# A nanobody against a Sphingomonas DUF6894 family protein

Our target is a DUF6894 family protein from Sphingomonas, or possibly one domain of it: MERPPADVFFDAMPRFYIHLENGEGVLEDEVGRDCADEQAARKEAVCAGADIIADELKGGFSSVTVTLVIEDQDHVRLMQVPMTASIT

Our starting binder is this nanobody: EVQLVESGGGLVQAGGSLRLSCAASGSISNVYVSRWYRQAPGKQRELVASIYSGGSTYYVDSVKGRFTISRDNAENTLYLQMNSLKPEDTAVYYCWDFALGGGFRRYWGQGTQVTVSS

This is the structural model for those sequences.
Amino acid sequence: MERPPADVFFDAMPRFYIHLENGEGVLEDEVGRDCADEQAARKEAVCAGADIIADELKGGFSSVTVTLVIEDQDHVRLMQVPMTASIT
Amino acid sequence: EVQLVESGGGLVQAGGSLRLSCAASGSISNVYVSRWYRQAPGKQRELVASIYSGGSTYYVDSVKGRFTISRDNAENTLYLQMNSLKPEDTAVYYCWDFALGGGFRRYWGQGTQVTVSS
């Protein structure tokens, strides 16, 4: 039985790791997730960062900084997404 | 479906102590922050304490020096040591986790009652 070509988007979704950095260090994503591409992985990281920021602000913090670090399945760093919010 | 389960609540006299525990019913990977919230009757749910993956803690002013949040990462269990309890600490206490594993999910417990009598 022949396998579909590697460019069939259902067959070979790449795996990405999205780590969380803050002032204390790095929380490593040991599980990862499958995303269609780097842009989809970035969108997921932004959504996660926004959720963290929202929860922290609702919890009464006036300044929140997190950085999401995206790696490919070989753990090569592709990008980082620094996110900051403050209430003055 | 993973759920958080609190235990350790109960009735205690003012000045007493309780230790709350919060355990997951399954595996939760890469917890970023864990929190305890509480809700007294007729009040909004309020944050009590937080502990981050790096070990930093935060406490609401009304419990500083009396409550201690901690986490056993090997057993994936969150604790709240409550000392010098006051009647105003009476509430349902909820644990909460935010985790990177499994798609950046929030997990809530069902709550445990703490009642402090004078």

On the target, the site spans strands bearing Ile18, Leu20 and Leu27, a helical face with Ala48, Ile52, Asp55 and Glu56, and loops carrying Glu24, Glu30 and Phe61. It mixes greasy surfaces with acidic side chains.

Every swap is in the binder, numbered sequentially rather than by an antibody scheme, and each step builds on the best design so far. All structures and outcomes here are computed, and none is confirmed by experiment.

## CDR2 and its neighbours

We begin with tyrosine 52 to valine and glycine 55 to serine. The tyrosine lies against the target's Glu56 and hydrogen bonds to it, while the glycine grazes the target's Glu24. Swap these in and we get a stronger predicted binder, so both stay. Val52 rests on the target's Phe61, and the binder's Ser50 now bonds to the backbone of the target's Gly59. These gains may outweigh the hydrogen bonds lost to both glutamates.

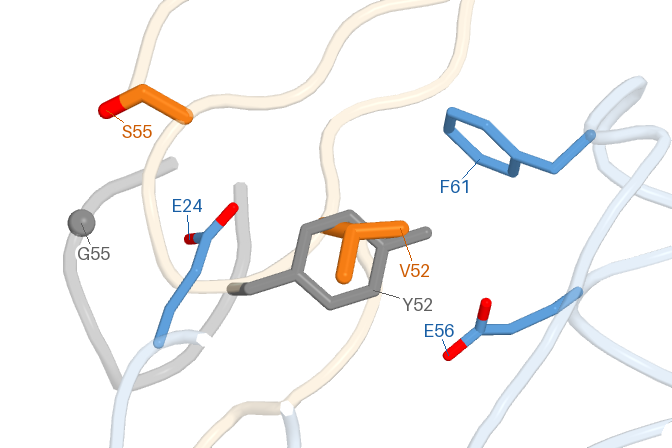
Tyrosine 52 to valine and glycine 55 to serine by the target's Glu24, Glu56 and Phe61, with old side chains gray, new ones orange and the target blue. These views use one predicted model apiece and draw its polar contacts as dashes; the discussion ignores those that don't recur across predictions.

Next come asparagine 30 to serine, serine 34 to glycine and valine 52 to phenylalanine. On the target, Asn30 touches Leu27 and bonds to the Glu28 backbone, Ser34 has no steady partner, and Val52 meets Phe61. Predicted engagement falls, and we discard the set. No reliable bound structure emerges, so the cause stays open.

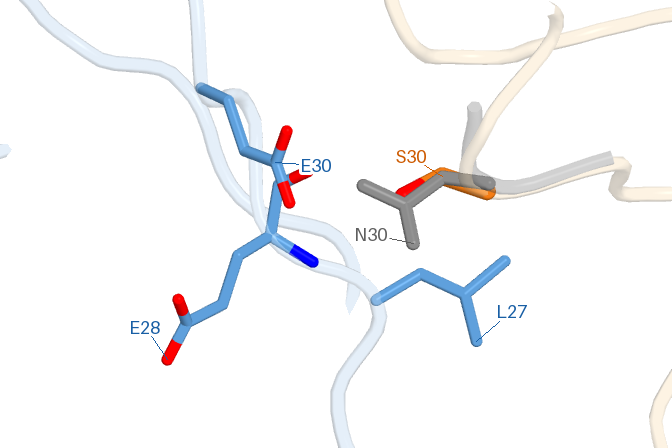
Asparagine 30 to serine, overlaid on the earlier pose, near the target's Leu27, Glu28 and Glu30.

## CDR3 and the strand and helix surface

Now take valine 31 to isoleucine, in CDR1, with phenylalanine 104 to tyrosine. The valine brushes the target's Leu27, and the ring lies on the target's Arg33 and Ala48. Estimated affinity is far below that of the best design so far. Both swaps are chemically modest, but without a trustworthy pose we cannot blame either.

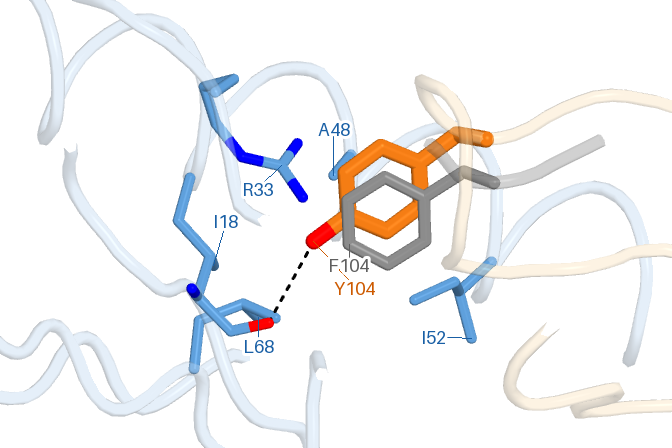
Phenylalanine 104 to tyrosine among the target's Ile18, Arg33 and Ala48.

This step combines serine 56 to isoleucine, leucine 100 to valine and arginine 106 to tyrosine. Ser56 skims the target's Phe61, Leu100 covers its Leu20 and Leu27, and Arg106 forms a salt bridge with its Asp55. The variant is predicted to associate much less readily. Its placement is uncertain, though a shorter hydrophobic side chain and a missing positive charge are plausible costs.

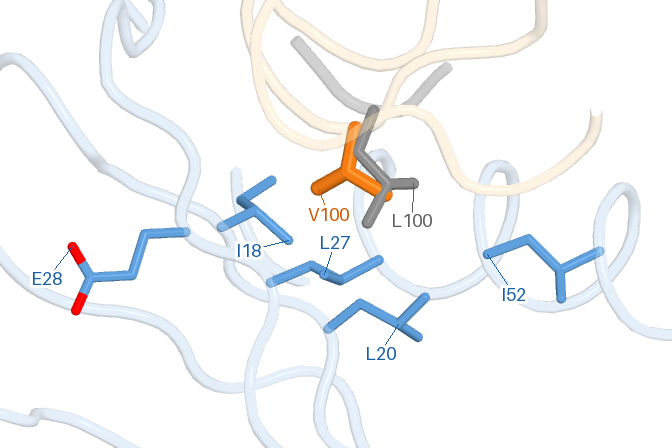
Leucine 100 to valine beside the target's Leu20, Leu27 and Ile52.

Consider serine 53 to methionine, leucine 100 to isoleucine and phenylalanine 104 to tyrosine. Ser53 hardly reaches the target's Asn22, Glu24 and Leu27. Leu100 sits on the target's Leu20 and Leu27, and Phe104 on its Arg33 and Ala48. With these swaps the modelled binder ends up far stronger, and we carry all three forward.

Met53 now spreads over the target residues that serine only grazed, plus Gly25, and Ile100 adds the target's Asp29. Tyr104 nestles against the target's Ile18, Ala48 and Ile52 and hydrogen bonds to the Ile18 backbone. The binder's Gly101 also pairs backbone to backbone with the target's Glu30. Fuller packing and new backbone bonds probably help together. The same tyrosine was in a losing pair earlier, so its company matters.

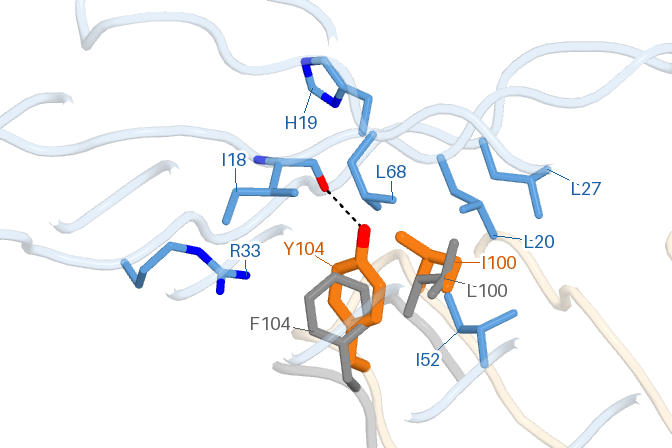
Phenylalanine 104 to tyrosine and leucine 100 to isoleucine by the target's Ile18, Leu20, Leu27 and Ile52.

## The Phe61 loop and the CDR1 edge

We turn to serine 50 to valine, tyrosine 58 to isoleucine and glycine 101 to serine. Ser50 bonds to the target's Gly59 backbone and touches its Phe61, Tyr58 covers its Gly60 and Phe61, and Gly101 pairs with its Glu30. Computed engagement drops sharply. Ile58 keeps its neighbours, but Val50 is nearly out of contact and Ser101 has no steady partner. Losing those bonds to the target's backbone is a likely cost.

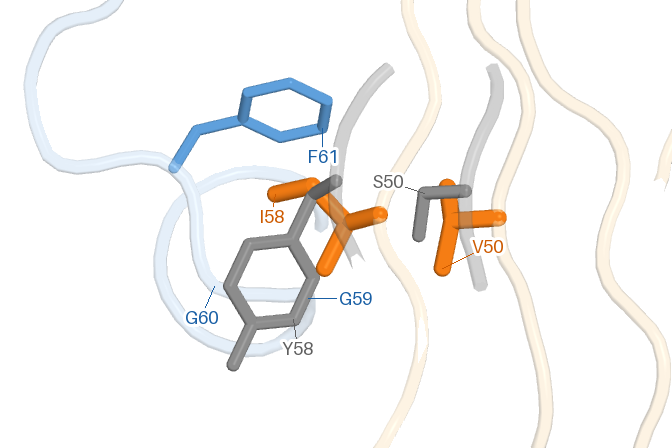
Tyrosine 58 to isoleucine and serine 50 to valine at the target's Gly59, Gly60 and Phe61.

Then we have tyrosine 32 to tryptophan, serine 50 to glutamine and serine 55 to asparagine. Tyr32 lies among the target's Leu20, Leu27, Ile52 and Glu56, while the serines bond to the target's Gly59 backbone and Glu24, respectively. Affinity is estimated to be much lower. Each replacement is larger, so crowding is possible, but there is no dependable structure to check.

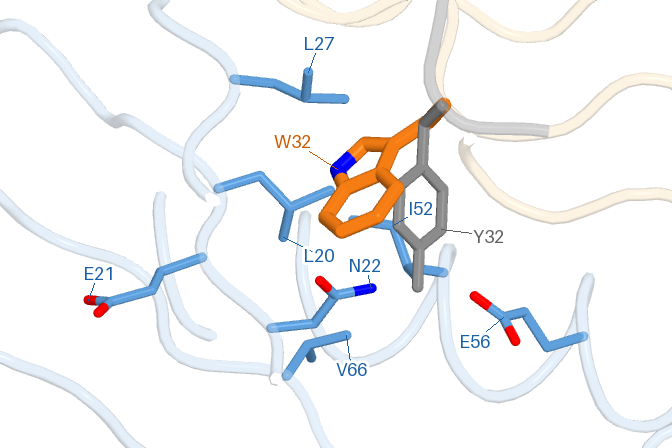
Tyrosine 32 to tryptophan, superimposed on the earlier pose, amid the target's Leu20, Leu27, Ile52 and Glu56.

## CDR3 along the Ile18 strand

Here we make valine 31 to leucine, serine 50 to asparagine and tyrosine 104 to threonine. Val31 grazes the target's Leu27, Ser50 holds its Gly59 and Phe61, and Tyr104 grips its Ile18, Ala48 and Ile52. The resulting nanobody is expected to bind far less readily. Leu31 adds nothing, and Asn50 loses the backbone bond. Thr104 keeps the target's Ala48 and bonds to its Asp51, but seems too short to reach Ile18.

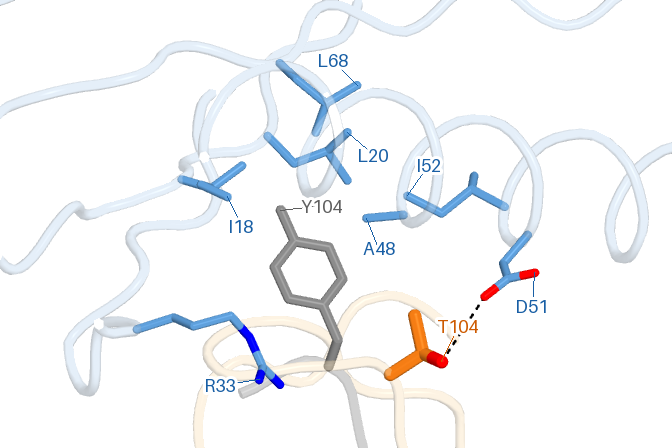
Tyrosine 104 to threonine near the target's Ile18, Ala48 and Asp51.

Try serine 56 to threonine with tyrosine 104 to histidine. The serine only skirts the target's Glu24 and Phe61, while the tyrosine is bonded to the target's Ile18 backbone. Swap them in and the predicted binder is much weaker. Thr56 actually bonds to that glutamate and touches Phe61, but His104 makes no lasting contact. That suggests a smaller, more polar ring cannot stand in for tyrosine.

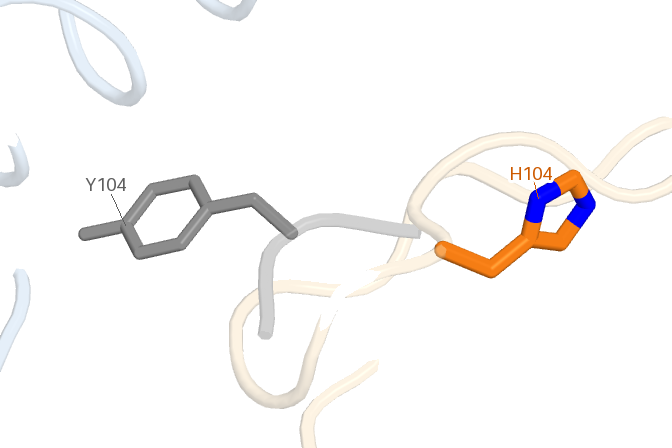
Tyrosine 104 to histidine, with the old binder laid onto the new pose and no target residue near enough to draw.

Our next pair is serine 29 to glutamate and isoleucine 100 to phenylalanine. Ser29 hydrogen bonds to the target's Glu30, and Ile100 rests on its Leu20, Leu27 and Asp29. The predicted effect on engagement is a large loss. Glu29 puts negative charge beside the target's Glu30. Phe100 reaches toward the target's Ile18 and Leu68, while the backbone bonds made by the binder's Gly101 and Tyr104 disappear. The bulkier ring may shift the loop, so wider contact need not mean better fit.

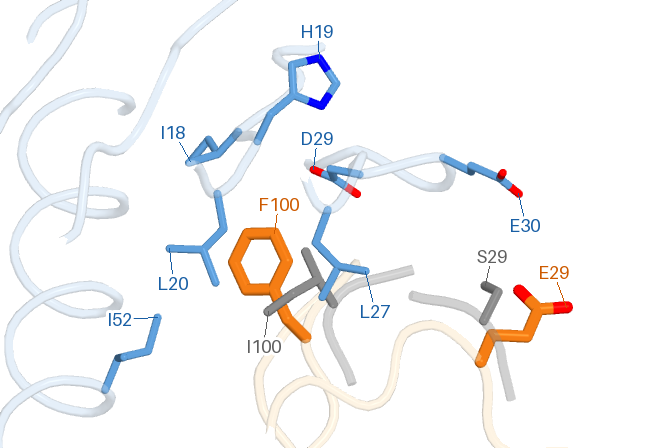
Isoleucine 100 to phenylalanine and serine 29 to glutamate by the target's Ile18, Leu20 and Glu30.

Now we apply tyrosine 58 to serine, glycine 101 to arginine and tyrosine 104 to glutamine. The originals hold the target's Gly60 and Phe61, its Glu30 backbone and its Ile18 region, respectively. Estimated affinity falls far short of the best design so far. No convincing pose appears, though removing both rings and a flexible glycine could disturb several footholds at once.

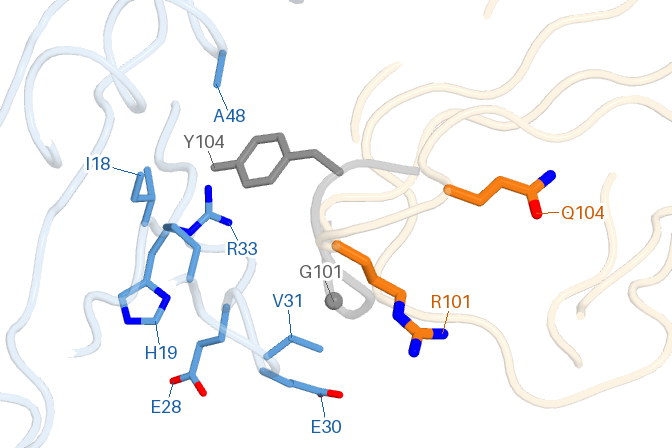
Tyrosine 104 to glutamine and glycine 101 to arginine, placed on the earlier pose, near the target's Ile18, Glu30 and Arg33.

Take asparagine 30 to serine, methionine 53 to glycine and tyrosine 104 to phenylalanine. Asn30 touches the target's Leu27 and bonds to its Glu28 and Glu30, Met53 covers the target's Asn22 and nearby residues, and Tyr104 bonds to its Ile18. Association is predicted to be much poorer. The complex is again uncertain, but glycine cannot supply methionine's packing, and phenylalanine has no hydroxyl to offer.

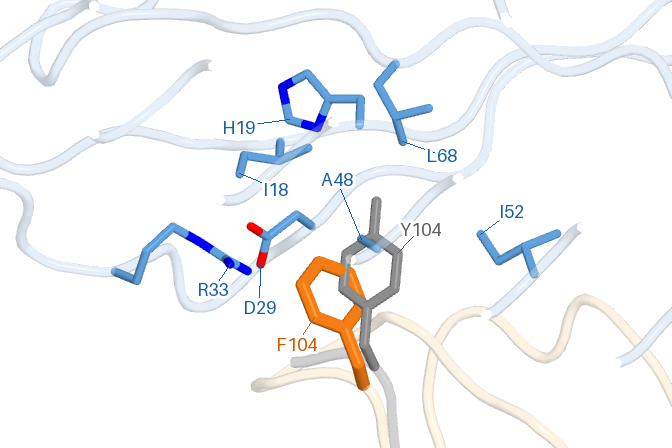
Tyrosine 104 to phenylalanine, set on the earlier pose, beside the target's Ile18, Ala48 and Ile52.

## Around Asp55, Glu56 and Phe61 of the target

We move to valine 33 to serine and tyrosine 58 to glutamine. Val33 has no regular partner, and Tyr58 lies over the target's Gly60 and Phe61. Make these swaps and the binder comes out stronger in prediction, so we keep both. Ser33 hydrogen bonds to the target's Glu56, while Gln58 preserves the loop contacts without a ring. The new bond may help, although the swaps are not tested separately.

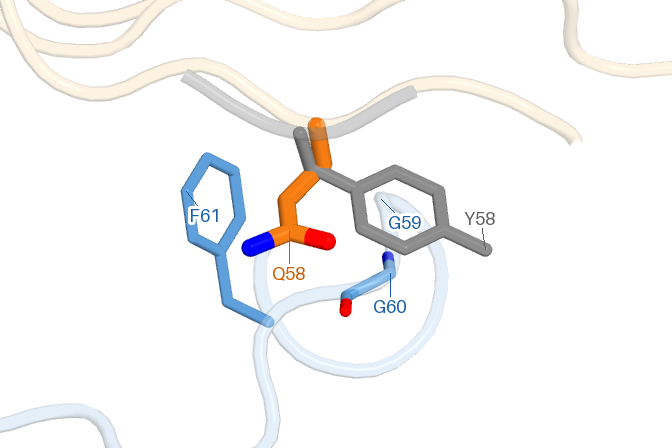
Tyrosine 58 to glutamine against the target's Gly59, Gly60 and Phe61.

Next are arginine 35 to aspartate and glutamine 58 to leucine. Arg35 leans on the target's Asp55 and bonds to its backbone, and Gln58 touches the target's Gly60 and Phe61. Modelled engagement is greatly reduced. We have no credible pose, so we cannot tell whether the short acid, the leucine or their combination is responsible.

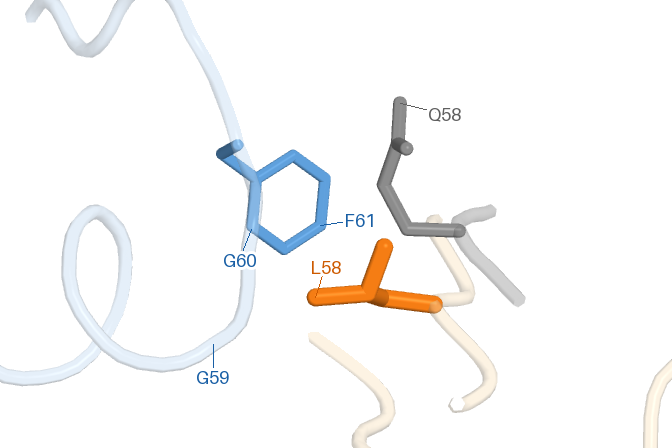
Glutamine 58 to leucine by the target's Gly59, Gly60 and Phe61.

This step brings asparagine 30 to alanine, arginine 35 to tyrosine and tryptophan 96 to tyrosine. Asn30 engages the target's Leu27, Glu28 and Glu30, and the other two flank its Asp55. Estimated affinity is close to that of the best design so far, which we retain. Ala30 keeps only the leucine contact, but Tyr35 covers the target's Asp55 and Gly59, and Tyr96 bonds to that aspartate. Gains and losses may simply cancel.

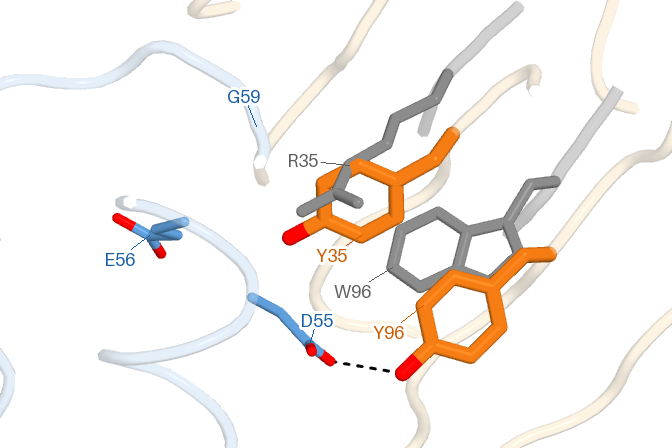
Arginine 35 to tyrosine and tryptophan 96 to tyrosine near the target's Asp55, Glu56 and Gly59.

Consider glutamine 58 to tyrosine with tyrosine 104 to phenylalanine. Gln58 rests on the target's Gly60 and Phe61, while Tyr104 meets its Ile18, Ala48, Ile52 and Leu68. This variant is predicted to associate less readily. Both new residues pack against the same neighbours, but Phe104 cannot bond to the target's Ile18 backbone. That points to the hydroxyl, though position 58 may contribute.

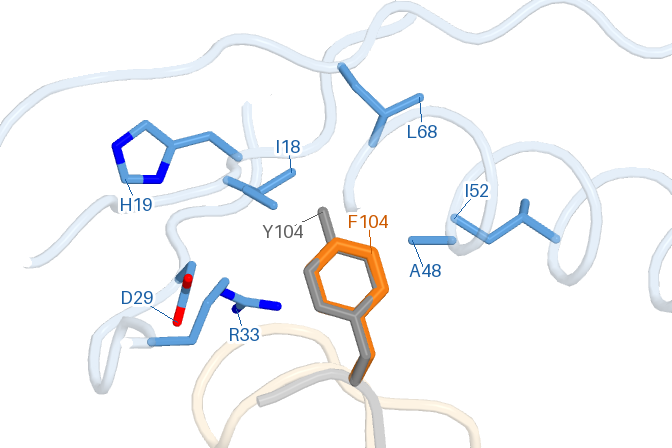
Tyrosine 104 to phenylalanine among the target's Ile18, Ala48, Ile52 and Leu68.

Now come arginine 35 to glutamate, serine 50 to threonine and serine 56 to glutamate. Arg35 holds the target's Asp55. The serines bond to the target's Gly59 backbone and Glu24, respectively, and both touch its Phe61. Put these in and we have a stronger predicted binder, which becomes the best design so far.

Glu35 has no steady partner, Thr50 keeps only the target's Phe61, and the binder's Glu56 sits near the like-charged Glu24 of the target. Meanwhile the target's Glu56 trades its bond with the binder's Ser33 for one with Tyr32, and gains contact with Val52. These contacts do not readily explain the improvement.

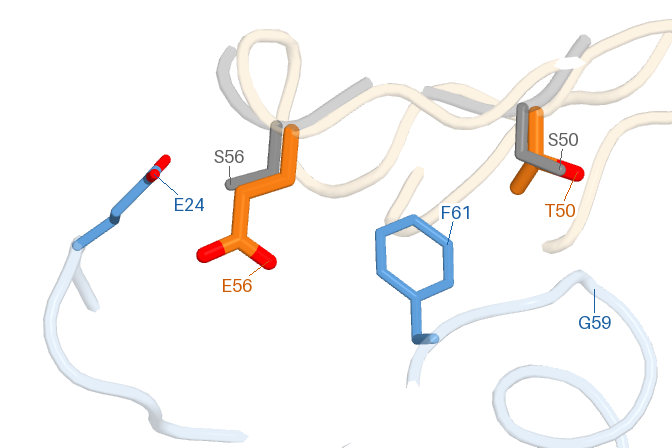
Serine 50 to threonine and serine 56 to glutamate near the target's Glu24, Gly59 and Phe61.

We pair tyrosine 104 to phenylalanine with arginine 106 to phenylalanine. Tyr104 bonds to the target's Ile18 backbone, and Arg106 makes the salt bridge with its Asp55. Computed engagement drops steeply. Phe104 still touches the target's Ile18 and Ala48, but both polar links vanish, and the binder's Glu35 now lies close to the target's Asp55. The arginine may have been offsetting that repulsion.

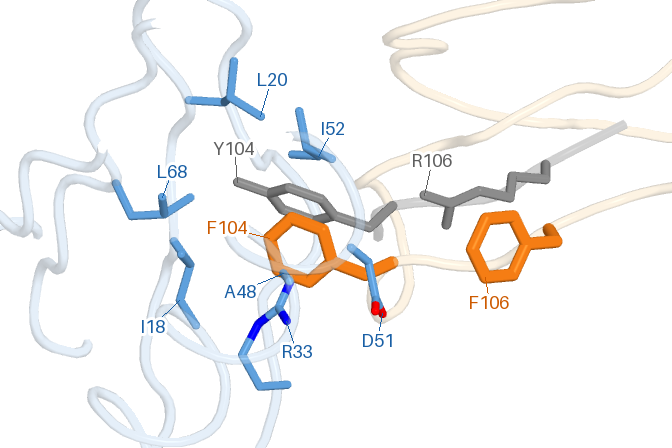
Tyrosine 104 to phenylalanine and arginine 106 to phenylalanine by the target's Ile18, Ala48 and Asp51.

## The whole interface

The best design overall is the one that gains Glu35, Thr50 and Glu56, on top of Ser33, Val52, Met53, Ser55, Gln58, Ile100 and Tyr104. Its interface is modelled with confidence, and its predicted binding far exceeds the starting nanobody's.

Here is its sequence: EVQLVESGGGLVQAGGSLRLSCAASGSISNVYSSEWYRQAPGKQRELVATIVMGSETQYVDSVKGRFTISRDNAENTLYLQMNSLKPEDTAVYYCWDFAIGGGYRRYWGQGTQVTVSS

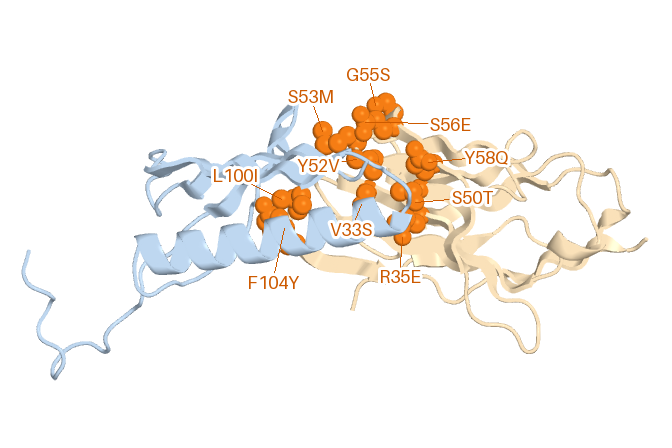
The final complex, with the target pale blue, the binder pale orange and side chains changed from the start as orange spheres.

So what does this target want? Because the swaps come in groups, each preference is an inference. The predictions favor hydrophobic cover for the target's Leu20, Leu27 and Ile52, supplied by the binder's Tyr32, a long Met53, Phe98 and a branched Ile100. They favor Tyr104, whose ring packs while it bonds to the target's Ile18 backbone; every set that replaces it loses. They also favor Gly101 against the target's Glu30 backbone and a positive Arg106 facing its Asp55.

Around the target's Phe61, the favored binder residues are a small hydroxyl side chain at 50, valine at 52 and glutamine at 58. Neutral hydrogen bonders at 29 and 55 suit the target's Glu30 and Glu24, while the binder's positions 30, 35 and 56 allow some variety.

The predictions argue against extra bulk at binder positions 32 and 100, an acid at 29, and giving up the CDR3 hydrogen bonds or salt bridge. Acids at 35 and 56 are tolerated at the edge, but the models favor keeping those CDR3 anchors intact.